Fitting a nanobody to an S4 domain-containing protein

A surface that mixes exposed strand backbone, small hydrophobic side chains and arginines poses a problem of chemical matching. Backbone needs precisely placed hydrogen-bond partners, and each arginine presents both a charged tip and a hydrocarbon stem. The target here, an RNA-binding S4 domain-containing protein from Hyphomicrobiales, offered such a surface.

Target sequence: MPGTPPPPAGAEPARQRLDKWLWFTRVVKTRSLAARLVTEGHVRVNSVRVETASKAVKPGDVVTVALERHVRVLKVLAGGERRGPAPEAQTLYEDLAPRPSPSAGADAESDADEADG

Starting nanobody: QVQLVESGGGSVQAGGSLRLSCAASGYTSRVIIMGWFRQAPGKEREGVAALVLISGIKYYADSVKGRFTVSLDNAKNTVYLQMNSLKPEDTALYYCAAARGSDVRWDEPSEYDYWGQGTQVTVSA

In silico complex, binder last:
Amino acid sequence: MPGTPPPPAGAEPARQRLDKWLWFTRVVKTRSLAARLVTEGHVRVNSVRVETASKAVKPGDVVTVALERHVRVLKVLAGGERRGPAPEAQTLYEDLAPRPSPSAGADAESDADEADG
Amino acid sequence: QVQLVESGGGSVQAGGSLRLSCAASGYTSRVIIMGWFRQAPGKEREGVAALVLISGIKYYADSVKGRFTVSLDNAKNTVYLQMNSLKPEDTALYYCAAARGSDVRWDEPSEYDYWGQGTQVTVSA
Repeated sequence: MPGTPPPPAGAEPARQRLDKWLWFTRVVKTRSLAARLVTEGHVRVNSVRVETASKAVKPGDVVTVALERHVRVLKVLAGGERRGPAPEAQTLYEDLAPRPSPSAGADAESDADEADG
Repeated sequence: QVQLVESGGGSVQAGGSLRLSCAASGYTSRVIIMGWFRQAPGKEREGVAALVLISGIKYYADSVKGRFTVSLDNAKNTVYLQMNSLKPEDTALYYCAAARGSDVRWDEPSEYDYWGQGTQVTVSA
């Protein structure tokens, strides 16, 4: 059956599948890699390991991703509607310890590409 | 400000074990990852192990994987490095380090903001 209409304005914050969220935020290059990282136990939500790629995340959740060479720790601000360009992706999350890192975005995408190889 | 104090170093024979401790104090709520580094004479400082505090995710250098274990005691703000099956090649000054960044390359010293003074580990043949 078709889905239920969206709730009224002021309802609960939108929730989004973890694998989609990791893909939309550009933490990983492909949704398949996002799902694989989750099912292989490399992702935690609020410090709890999540092994189900469809686990919903919501604003305020803290997502930790252990990539091969580095870790990303991101606070969810919103779900996304698509994998847009980097400035759009960056609106979906907040860095928890706001300190610039020269390797932040590029290394994550590079690691994801290598993992597909 | 975060202060890191290492302890537990010493001399052991090859095959022995040591447990290093790193007590963190000060404004630690923004520390995301703590790492252990080591530097042998004439060599560059290298990453040994790291632990992501919020999630418990752990990283190890290939040379120590299976022999060393990093762990956390949240109540004491203390990170440990259990070193088993020690080899003379493990002889080094061991440093504890902490970083606040949200995207941290675990084995890169330049990404860590706070450093301890180091504790000497000497492994004799």

Numbering ran sequentially along each chain, without an antibody scheme. Nothing was measured experimentally; all structures and binding effects were computational predictions.

At the outset, the binder's CDR3 loop paired its backbone with target R69, V71 and V73, while CDR2 lay against target R44, T64 and A66. Each round applied swaps to the baseline, the best design so far.

Round 1. Under I to K at position 33 and I to V at position 57, predicted binding was far worse, and the baseline stood. Binder I33 in CDR1 had grazed target V71, and I57 in CDR2 had rested on target R44, T64 and A66. The variant could not be placed reliably. A partly buried charge or a shortened hydrophobic contact could have been responsible.

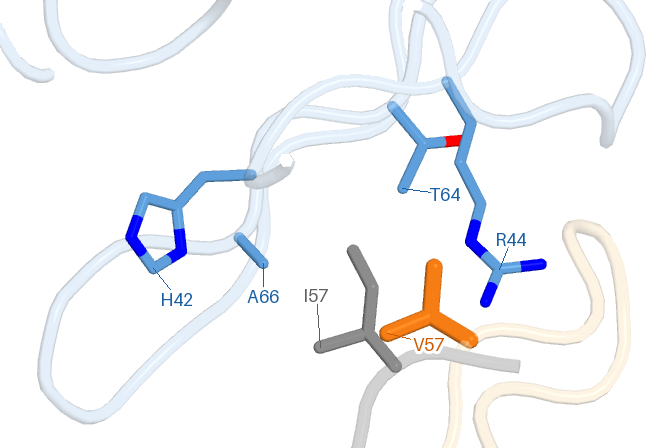
I to V at position 57 near target H42, R44, T64 and A66, with the old side chain gray, the new one orange and target residues blue. Throughout, dashed lines are the polar contacts of just the one model drawn; the description keeps to bonds found in a majority of the models.

Round 2. The variant with S to L at position 55 and S to G at position 102 was predicted to bind more strongly than the baseline, and replaced it. Binder S55 had touched target R44 and T64. In a shifted pose, L55 spread across target H42, V43, R44, T64, V65 and A66, and its backbone hydrogen bond moved from R44 to R49. Binder G102 gave up serine's contacts with target D95, kept the backbone pairing with V73 and added pairing with L96. Greater nonpolar burial plausibly helped, though neither swap was tested alone.

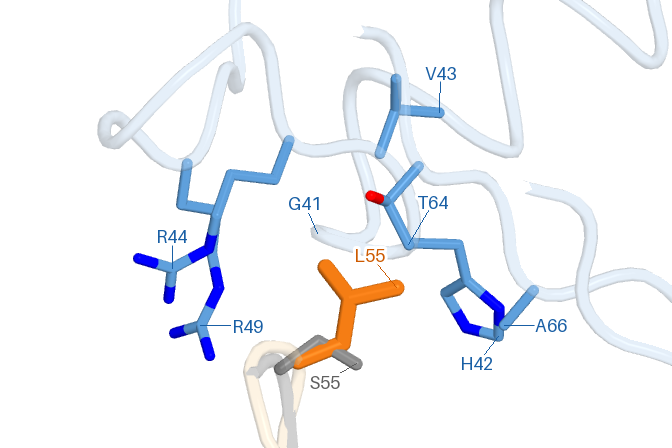
S to L at position 55 among target H42, V43, R44, R49, T64 and A66, with the old binder laid onto the new pose.

Round 3. In terms of predicted binding, D to Y at position 103 with E to D at position 111 was an improvement, and both swaps entered the baseline. Binder D103 had formed a hydrogen bond to target H70 and a salt bridge with R72; Y103 lay against both. Binder position 111 kept its backbone hydrogen bond to target R99. An aromatic face may have suited histidine and arginine better than a carboxylate did, although the two swaps were not separated.

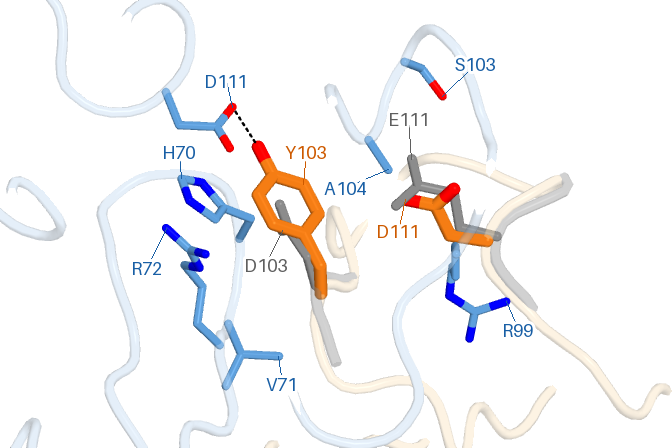
D to Y at position 103 and E to D at position 111 near target H70, R72 and R99, with the old binder laid onto the new pose.

Round 4. Applied to the baseline, R to Q at position 105 and D to E at position 113 were roughly binding-neutral in the prediction, and were not kept. Binder R105 had leaned on target H70, whereas Q105 only brushed H70 and R69. Binder E113 lacked aspartate's salt bridge to target R99. Neither contact appeared essential.

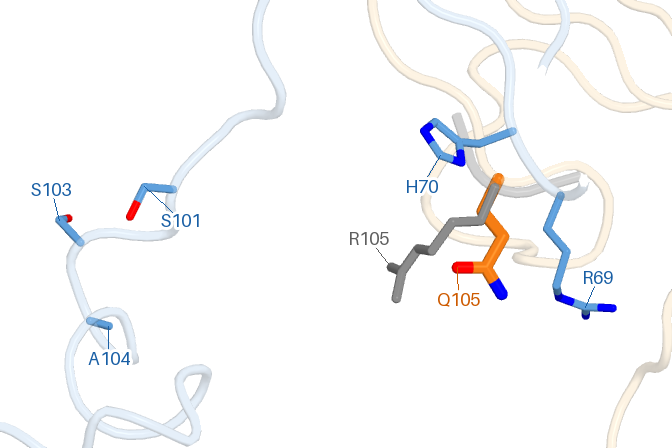
R to Q at position 105 beside target R69 and H70.

Round 5. Under I to A at position 57 and D to G at position 111, computed binding was far worse, and the swaps were dropped. Binder I57 had covered target H42 and A66, but alanine scarcely reached A66. The pose moved, and binder positions 111 and 113 both lost hold of target R99. A gap beneath CDR2 or a looser CDR3 might have explained the decline.

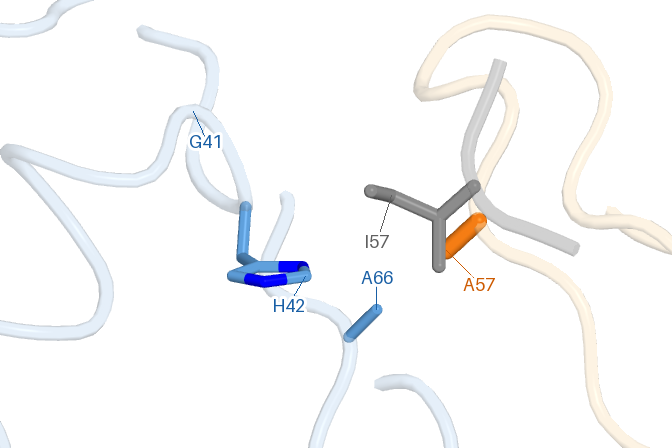
I to A at position 57 near target G41, H42 and A66.

Round 6. The variant with L to E at position 55 and R to N at position 100 was predicted to bind far less strongly than the baseline, which stayed. Binder E55 gained a salt bridge with target R44 but, in an altered pose, lost leucine's contacts with V43, T64, V65 and A66. Binder position 100 hardly met the target before or after. The ion pair apparently could not repay the lost packing, though N100 may have shared the cost.

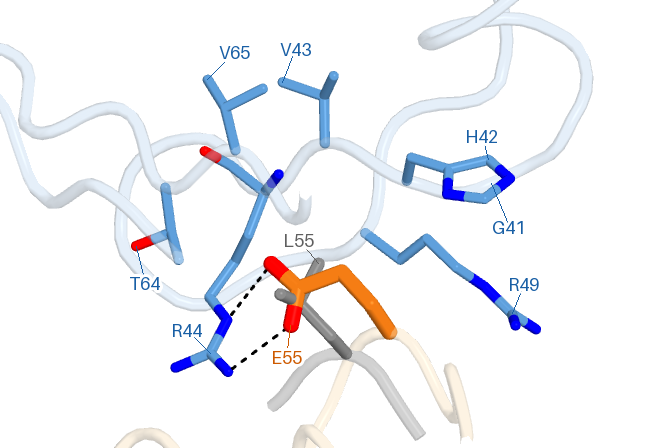
L to E at position 55 among target H42, V43, R44, R49 and T64.

Round 7. In terms of modelled binding, L to V at position 55 with Y to D at position 59 was a large step backward, and was discarded. No dependable complex emerged. Binder Y59 had hydrogen-bonded to the backbone of target L67 and H70 while resting on E68 and R69. Aspartate probably lacked that reach, and valine may have covered less of leucine's patch.

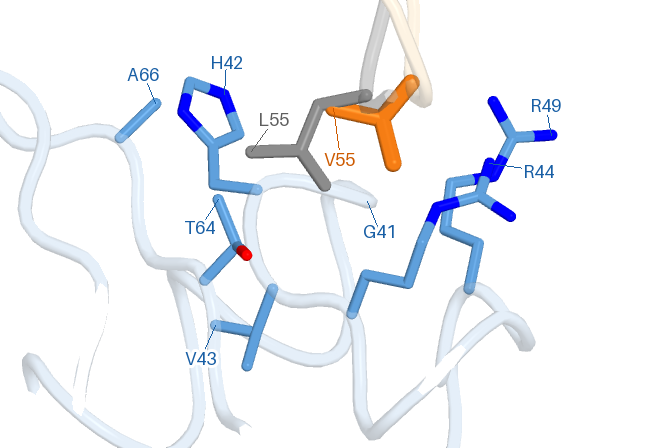
L to V at position 55 near target H42, R44, T64 and A66, with the variant laid onto the earlier pose.

Round 8. Applied to the baseline, R to V at position 105 was about neutral for predicted binding, and was not adopted. Valine touched target H70 as arginine had. As in round 4, the binder seemed to need no positive charge there.

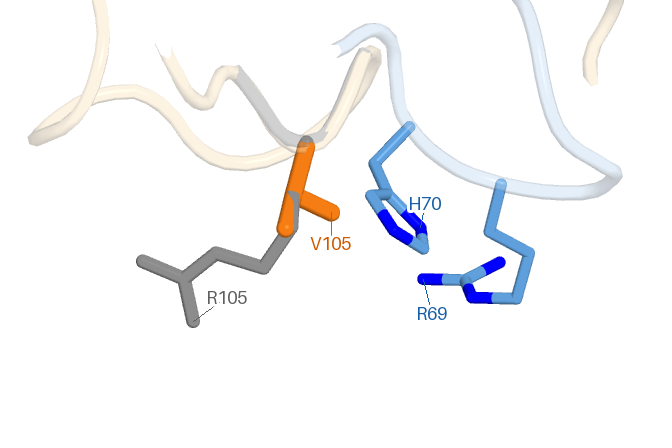
R to V at position 105 beside target R69 and H70, with the old binder laid onto the new pose.

Round 9. Under R to T at position 100 and Y to W at position 103, predicted binding was essentially unaffected, and the baseline remained. Binder T100 lost arginine's glancing contact with target A97 and R99. Binder W103 covered target H70 and R72 as tyrosine had, suggesting that either aromatic could serve.

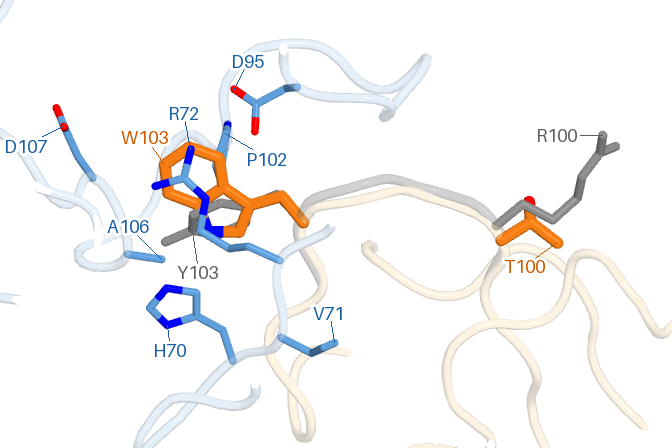
Y to W at position 103 and R to T at position 100, with target H70, V71, R72 and D95.

Round 10. The variant with L to D at position 55 and E to R at position 108 was predicted to bind far less strongly, and was set aside. It yielded no trustworthy pose. Binder E108 had made no lasting target contact, so suspicion fell on the short, charged aspartate at leucine's packing site. An indirect effect of the charge reversal remained possible.

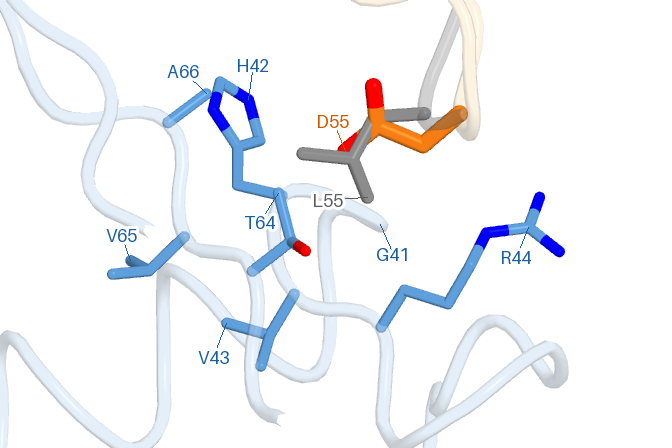
L to D at position 55 near target H42, V43, R44 and T64, with the variant laid onto the earlier pose.

Round 11. In terms of computed binding, L to S at position 55 with Y to D at position 103 was a step backward, and was not retained. The pose shifted, binder S55 retreated to target R44 and T64, and binder D103 regained its salt bridge with target R72 but left H70. Because binder G102 and D111 stayed in place, this reversion supported the value of L55 and Y103 as a pair.

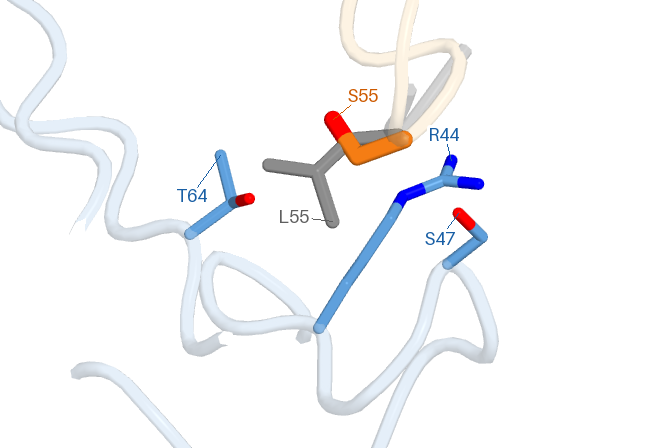
L to S at position 55 near target R44, S47 and T64, with the old binder laid onto the new pose.

Round 12. Applied to the baseline, V to P at position 52 and D to Y at position 113 strongly disfavored predicted binding, and were rejected. Binder P52 still touched target V71, while binder Y113 traded a salt bridge for packing against target R99. These contacts explained little, since round 4 had lost that bridge without evident cost. The pose moved, perhaps because proline distorted CDR2.

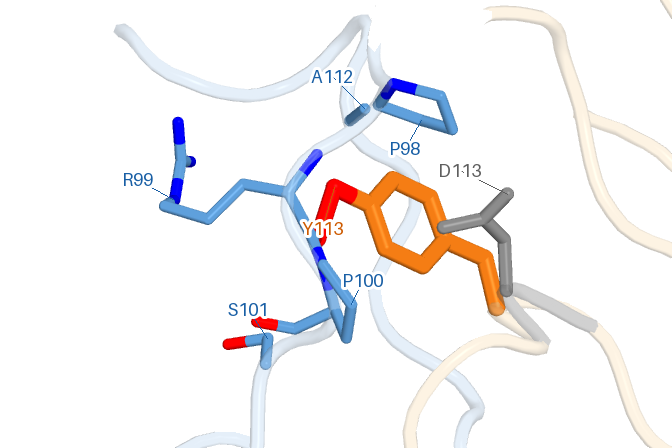
D to Y at position 113 near target P98, R99 and P100, with the old binder laid onto the new pose.

Round 13. Under Y to F at position 59 and D to P at position 111, modelled binding was far worse, and the baseline held. The variant found no convincing placement. Phenylalanine lacked the hydroxyl that presumably linked binder Y59 to the backbone of target L67 and H70. Proline, however, might have bent CDR3 where binder D111 had met target R99.

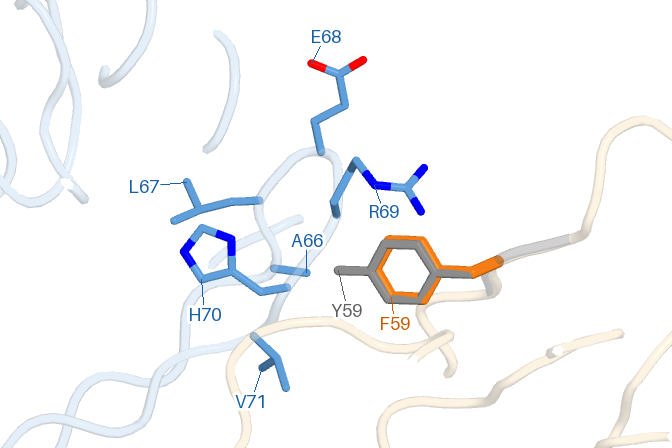
Y to F at position 59 near target L67, E68, R69 and H70, with the variant laid onto the earlier pose.

Round 14. The variant with I to T at position 54 was predicted to bind more strongly, and became the baseline. Binder T54 kept the backbone hydrogen bond and packing with target R44 but no longer touched T64, and binder L55 lost target A66. The contacts did not explain the gain; a smaller, more polar residue may have suited a partly exposed spot.

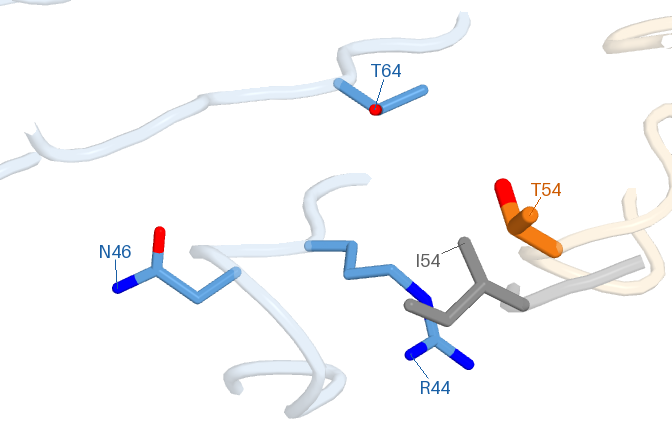
I to T at position 54 near target R44, N46 and T64.

Round 15. In terms of predicted binding, R to Q at position 30 with I to L at position 32 was neither a clear gain nor a clear loss, and was not carried forward. Binder Q30 lost arginine's contact with target P98, while binder L32 preserved the packing against target V71 and V73. Binder I33 slipped off target V71. CDR1 apparently tolerated these modest changes.

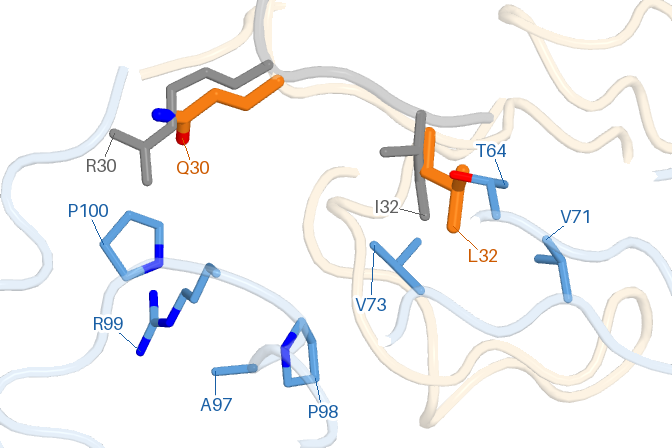
I to L at position 32 and R to Q at position 30 near target V71, V73 and P98.

The best design came from round 14 and carried T54, L55, G102, Y103 and D111. It was predicted to bind far better than the start, with moderate confidence in the modelled interface.

Final nanobody: QVQLVESGGGSVQAGGSLRLSCAASGYTSRVIIMGWFRQAPGKEREGVAALVLTLGIKYYADSVKGRFTVSLDNAKNTVYLQMNSLKPEDTALYYCAAARGGYVRWDEPSDYDYWGQGTQVTVSA

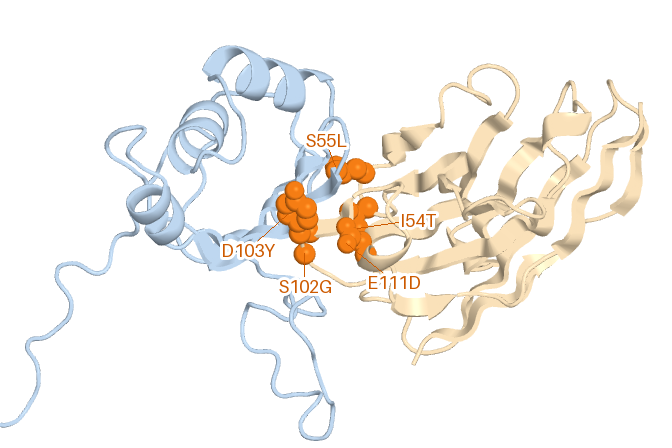
The whole final complex, with the target pale blue, the binder pale orange and the side chains that differ from the start as orange spheres.

The predictions favored broad side-chain packing around a frame of backbone hydrogen bonds, in which binder G102, V104 and W106 paired with target V73, V71 and R69. In the binder's CDR2, they favored leucine at 55 across the target patch around R44 and T64, isoleucine at 57, threonine at 54, and tyrosine at 59 reaching the target's loop backbone. In CDR3, they favored an aromatic at 103 against target H70 and R72. Among these preferences, only threonine was isolated by a single swap. Binder positions 30, 100 and 105 allowed some latitude.

The predictions disfavored variants that put small or acidic residues at binder position 55, shortened 57, removed the hydroxyl at 59, charged 33, or placed proline at 52 or 111, although each such swap had a companion. For all the target's arginines, new salt bridges did not rescue designs that had surrendered packing.